Interviewer: How does a binder grip a patch where small greasy side chains lie among polar groups and charges of both signs? That is the problem on this DUF4352 domain-containing protein from Phyllobacteriaceae.

The target is: MYAVLPLLLSTVAHADQQKVWAAGAYSFSDEEGGFRITGASGKGTHDDPLVITEELESATPVTLTIRTTKPIKAFDPSGDFANGIMYMRIVALNNSGQPWVEFEFELQETLGQPSVFGDGLSFDQRNKSPDNIVSDRYTHFDRNFEPYDKLLFKDGKVDPLKTVQFEFLMTDYTPRWTFYLVQDPRIPSS

The starting nanobody is: AVQLQASGGGFVQPGGSLRLSCAASGFLVRFADMNWFRQAPGKEREFVSEIKSIGGRTYYADSVKGRFTISRDNSKNTVYLQMNSLRAEDTATYYCAKRKDIDDEDPNPLYWGQGTQVTVSS

Designer: Every structure and outcome here is computed rather than measured. Numbering is sequential along each chain, not by an antibody scheme. Each round is compared with the reference, the best design so far.

Interviewer: Does F31T+I54L give the nanobody better affinity?

Designer: No, predicted affinity is poorer. F31, in the CDR1 loop, nestles among target R89, V134, S135, D136, Q165 and E167, while I54 in CDR2 meets target V51. The variant has no reliable placement. Threonine may be too small to replace the ring, but either swap could be responsible.

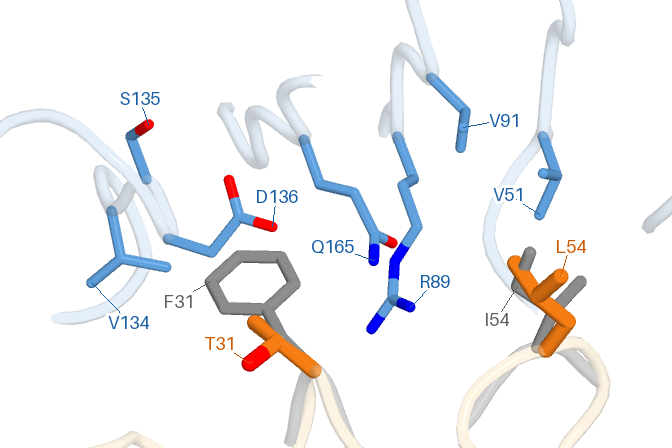
F31T+I54L is overlaid on the earlier pose near target V51, R89 and V134, with old side chains gray, new ones orange and target residues blue. The close-ups each come from a single predicted structure, whose polar contacts are dashed; the text counts only contacts that most of the models share.

Interviewer: Suppose D103K were present. Would it be a poorer binder?

Designer: Yes, a poorer one in the prediction. D103 in CDR3 rests against target K162. A lysine there would plausibly repel that positive neighbor, though no dependable pose emerges to show it.

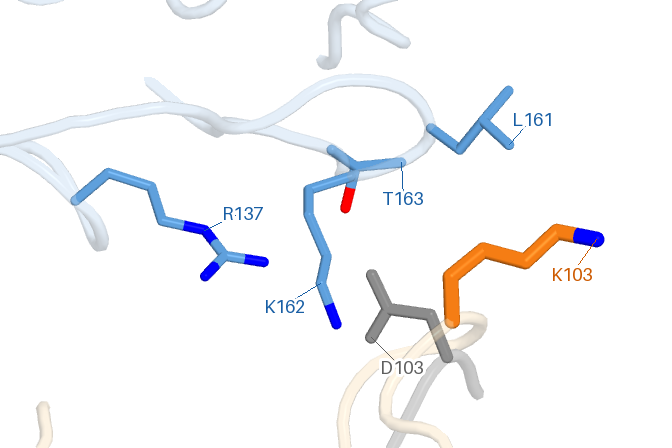
D103K is shown with target R137, L161, K162 and T163.

Interviewer: Does R30K+I102L reduce the hold?

Designer: No, the modelled hold is about the same. In CDR1, K30 keeps arginine's salt bridge with target E167 and its backbone hydrogen bond to target R89. It leans on E167 instead of target V134, which binder L28 now meets. Position 102 in CDR3 makes no lasting contact either way. The reference stays.

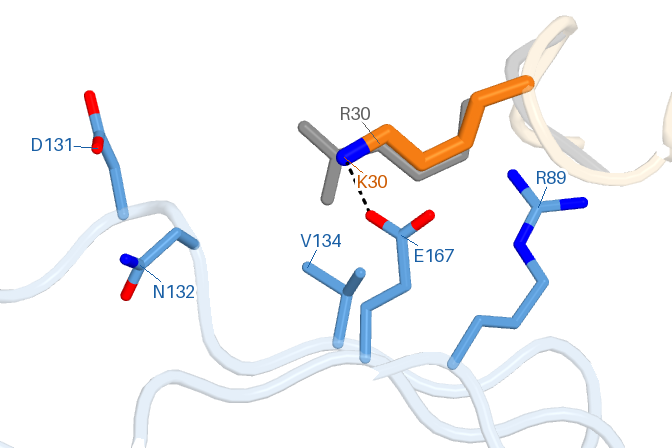
R30K is shown with target R89, V134 and E167.

Interviewer: Does R30K+I102L+D103S improve affinity?

Designer: No, computed affinity is about equal. K30 and L102 behave as before, and S103 only grazes target L161 and K162, where aspartate rested against K162. A negative charge at 103 therefore seems dispensable. Nothing is carried forward.

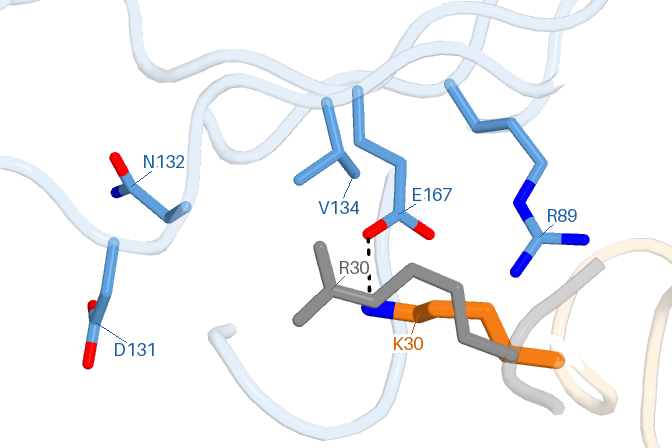
R30K appears beside target R89, N132, V134 and E167.

Interviewer: With L28F+R30Y+S53E, would it bind more poorly?

Designer: Yes, more poorly by prediction, with no trustworthy pose. In the reference, L28 in CDR1 brushes target V134 and S135, R30 pairs with target E167, and S53 in CDR2 makes a backbone hydrogen bond to target R89. Tyrosine cannot form that salt bridge, which may matter, but all the swaps remain suspects.

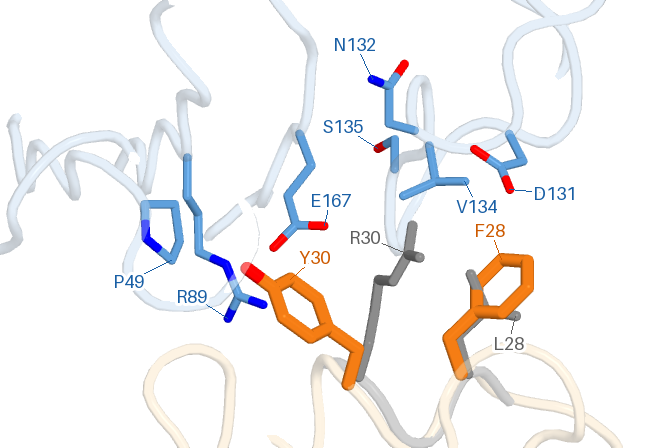
L28F+R30Y is overlaid on the earlier pose near target R89, V134, S135 and E167.

Interviewer: Does I54V loosen the hold?

Designer: No, the predicted hold is essentially unaffected. Valine, one carbon shorter, still reaches target V51 and also touches R89, so a smaller branched hydrophobe seems adequate. The starting design remains the reference.

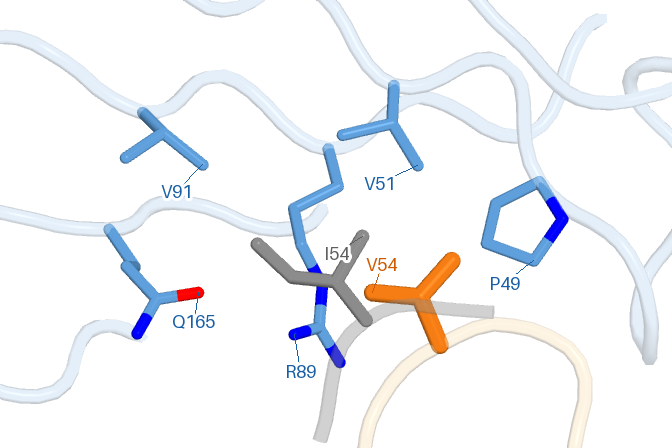
I54V is shown with target V51, R89 and V91.

Interviewer: Does V29I+R30K+I102L give better affinity?

Designer: Yes, better predicted affinity, and this becomes the reference. K30 again pairs with target E167, and binder S53 gains another hydrogen bond to target R89. Since R30K+I102L alone is neutral, V29I makes the difference in this setting. Neither residue at 29 steadily touches the target, so it may act through the shape of CDR1.

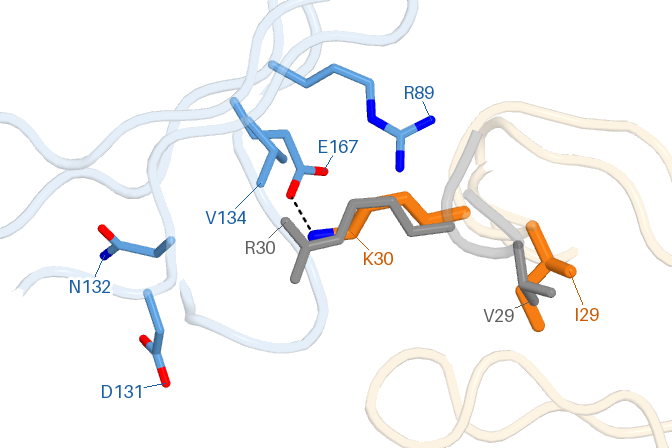
V29I+R30K is shown with target R89, V134 and E167.

Interviewer: Suppose K100G were added. Would binding suffer?

Designer: No, it is predicted to improve, and the swap is kept. Position 100 in CDR3 has no stable contact before or after, but binder L102 now settles against target Q165, while binder I54 leaves target V51. Glycine allows backbone angles that lysine disfavors, perhaps letting the loop approach more closely.

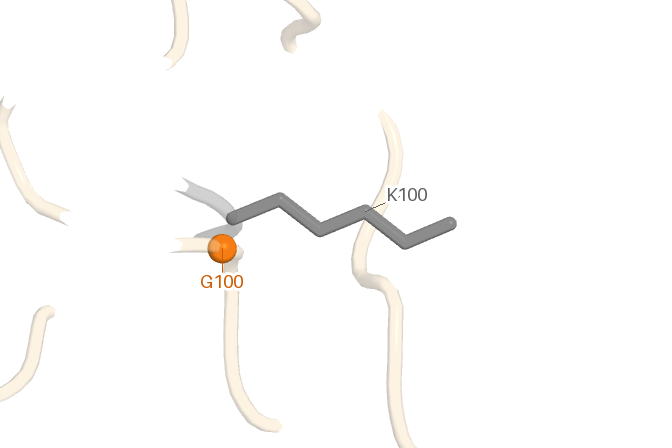
K100G is shown with no target residue near enough to draw.

Interviewer: Does S53E+L102T weaken the hold?

Designer: Yes, the computed hold is greatly reduced, and no credible pose remains. S53 hydrogen-bonds to target R89, and L102 lies against target Q165. Glutamate might seem a natural partner for arginine, but may not fit where serine does. Threonine also offers less nonpolar surface than leucine, and the effects cannot be separated.

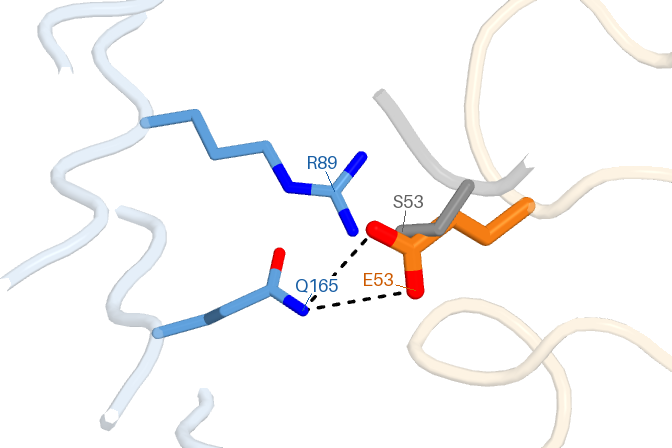
S53E is shown with target R89 and Q165.

Interviewer: Does I54P+D101K raise affinity?

Designer: No, predicted affinity is far poorer, with the placement uncertain. In the reference, I54 now touches target V91, and D101 in CDR3 forms a salt bridge with target R137. Lysine would turn that attraction into repulsion, and proline could distort CDR2. Either might explain the loss.

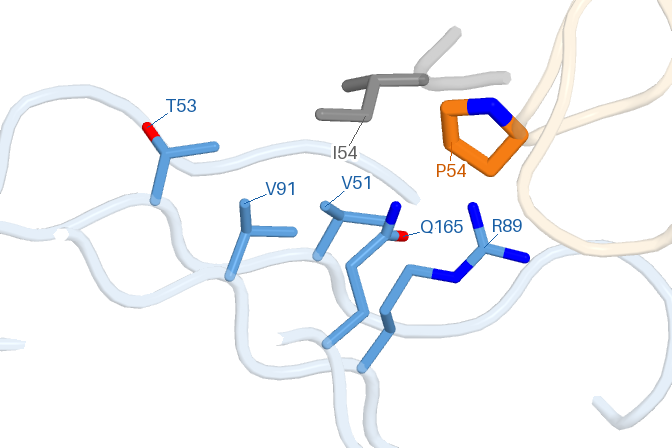
I54P is shown with target V51, T53 and V91.

Interviewer: Would F31N+D101K+D103S make a poorer binder?

Designer: Yes, a far poorer one as modelled, without a convincing pose. The swaps remove the ring at 31, the bridge from D101 to target R137, and the bridges D103 now makes with target R137 and K162. Losing broad packing and charge pairing together is probably too much.

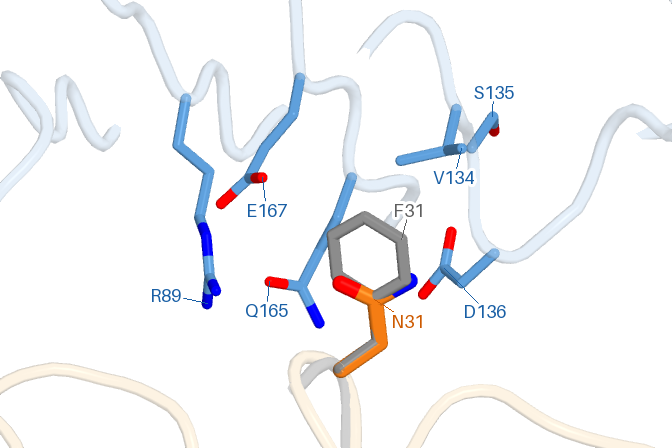
F31N is overlaid on the earlier pose near target R89, V134 and Q165.

Interviewer: Does F31Y alone reduce the hold?

Designer: Yes, the predicted hold drops sharply, and the variant finds no reliable position. F31 fits between the target's V134 to D136 loop and strand residues R89, Q165 and E167, with a backbone hydrogen bond to Q165. Tyrosine adds only a hydroxyl, which suggests that this niche lacks room or a bonding partner for it.

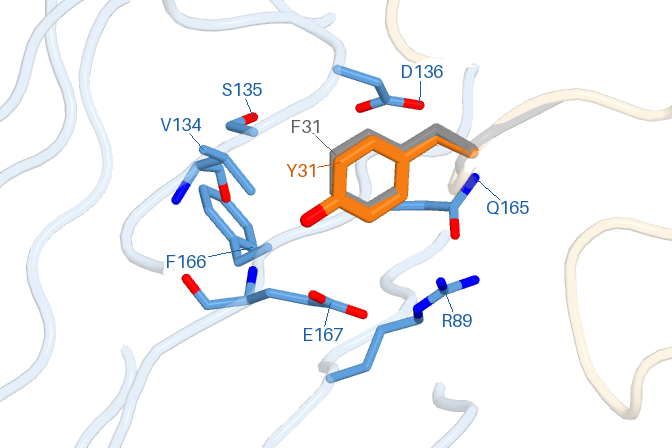
F31Y is overlaid on the earlier pose near target V134, D136, Q165 and F166.

Interviewer: Does I29V+L102I give better affinity than the reference?

Designer: Yes, computed affinity is better, and both reversions are kept. I102 reaches target T163 as well as the Q165 that leucine touched, and binder S53 gains a hydrogen bond to Q165. Position 29 still has no steady contact. Neither swap can take sole credit, but I29 is evidently not required in this design.

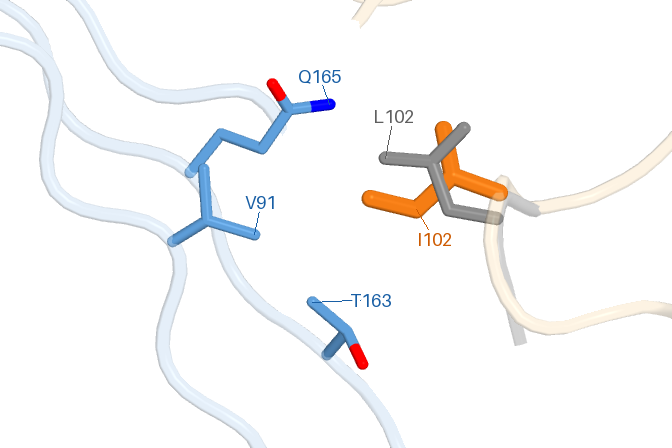
L102I is shown with target V91, T163 and Q165.

Interviewer: Suppose K30D+F31I+D103G were present. Would binding be poorer?

Designer: Yes, far poorer by prediction, with no dependable pose. Aspartate would face target E167, the like-charged former partner of K30. Isoleucine lacks the flat ring of F31, and glycine gives up D103's bridge to target R137 and its contact with K162 and T163. Any of these could contribute.

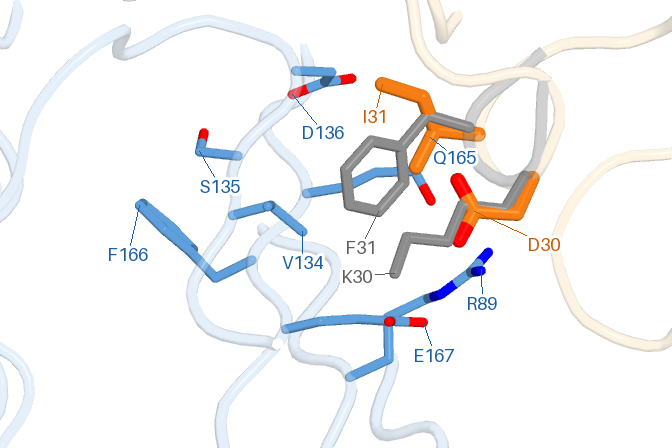
K30D+F31I is overlaid on the earlier pose near target R89, V134 and E167.

Interviewer: Does I102L+D103S loosen the hold?

Designer: No, the modelled hold becomes firmer, and this is the new reference. L102 keeps isoleucine's contacts with target T163 and Q165. S103 trades aspartate's contacts, including the R137 bridge, for a hydrogen bond to the backbone of target L161. The pose shifts: binder L28 leaves target V134, while binder D101 meets target K162 and hydrogen-bonds to T163, backbone included. Those bonds may explain the gain. The same swaps brought no benefit alongside R30K earlier, so their value may depend on G100.

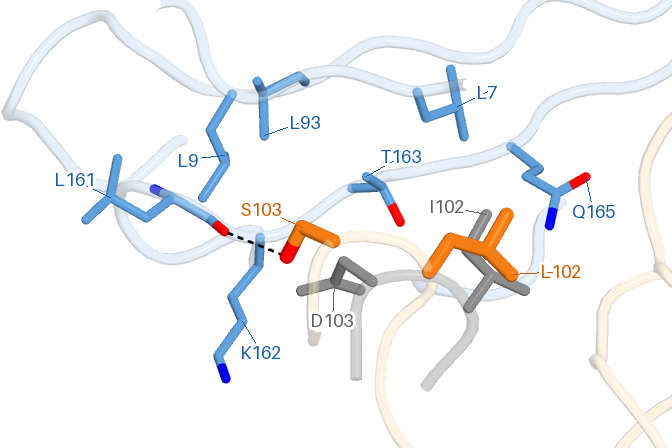
I102L+D103S is shown with target L161, K162, T163 and Q165.

Interviewer: Does F31V+S53T+E105D improve affinity?

Designer: No, predicted affinity is far poorer, and the placement is unresolved. Valine probably underfills the niche of F31, and threonine's extra methyl may disturb the bonds from S53 to target R89 and Q165. E105 in CDR3 has no persistent contact, though an indirect effect is possible.

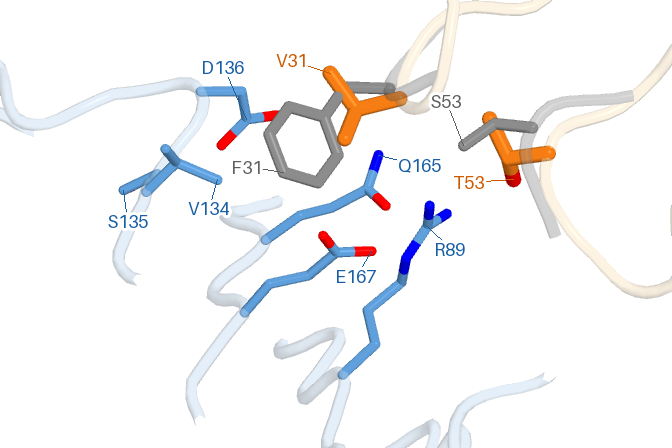
F31V+S53T is overlaid on the earlier pose near target R89, V134 and Q165.

Interviewer: Which design comes out best?

Designer: The one carrying R30K+K100G+I102L+D103S. It is predicted to bind far better than the start, with moderate confidence in its interface.

Its sequence is: AVQLQASGGGFVQPGGSLRLSCAASGFLVKFADMNWFRQAPGKEREFVSEIKSIGGRTYYADSVKGRFTISRDNSKNTVYLQMNSLRAEDTATYYCAKRGDLSDEDPNPLYWGQGTQVTVSS

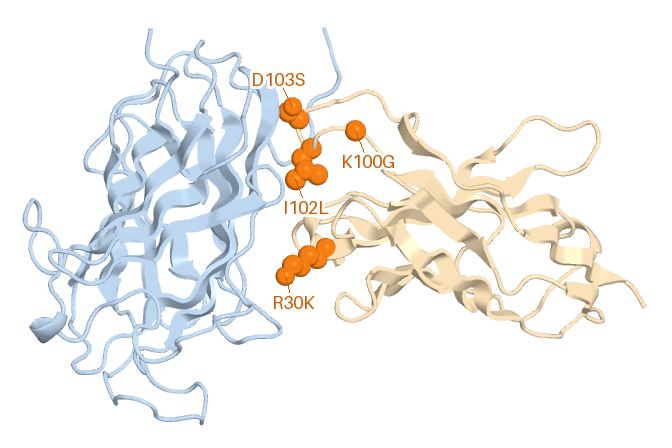
The whole final complex shows the target in pale blue and the binder in pale orange, with side chains that differ from the start as orange spheres.

Interviewer: What does this target want from a binder?

Designer: The predictions favor phenylalanine at binder position 31, between the target's loop and strands, and a positive side chain at 30 facing target E167. In CDR2 they favor serine at 53, bonding to target R89 and Q165, beside a branched hydrophobe at 54.

In CDR3 they favor glycine at 100, aspartate at 101 for target R137 and T163, and leucine or isoleucine at 102 against target T163 and Q165. In that loop, serine at 103 suits the backbone of target L161.

They argue most clearly against tyrosine at 31 and lysine at 103, each tested alone. Other replacements of F31, larger residues at 53, proline at 54 and charge reversals at 30 or 101 also look best avoided, though that evidence comes only from combined swaps.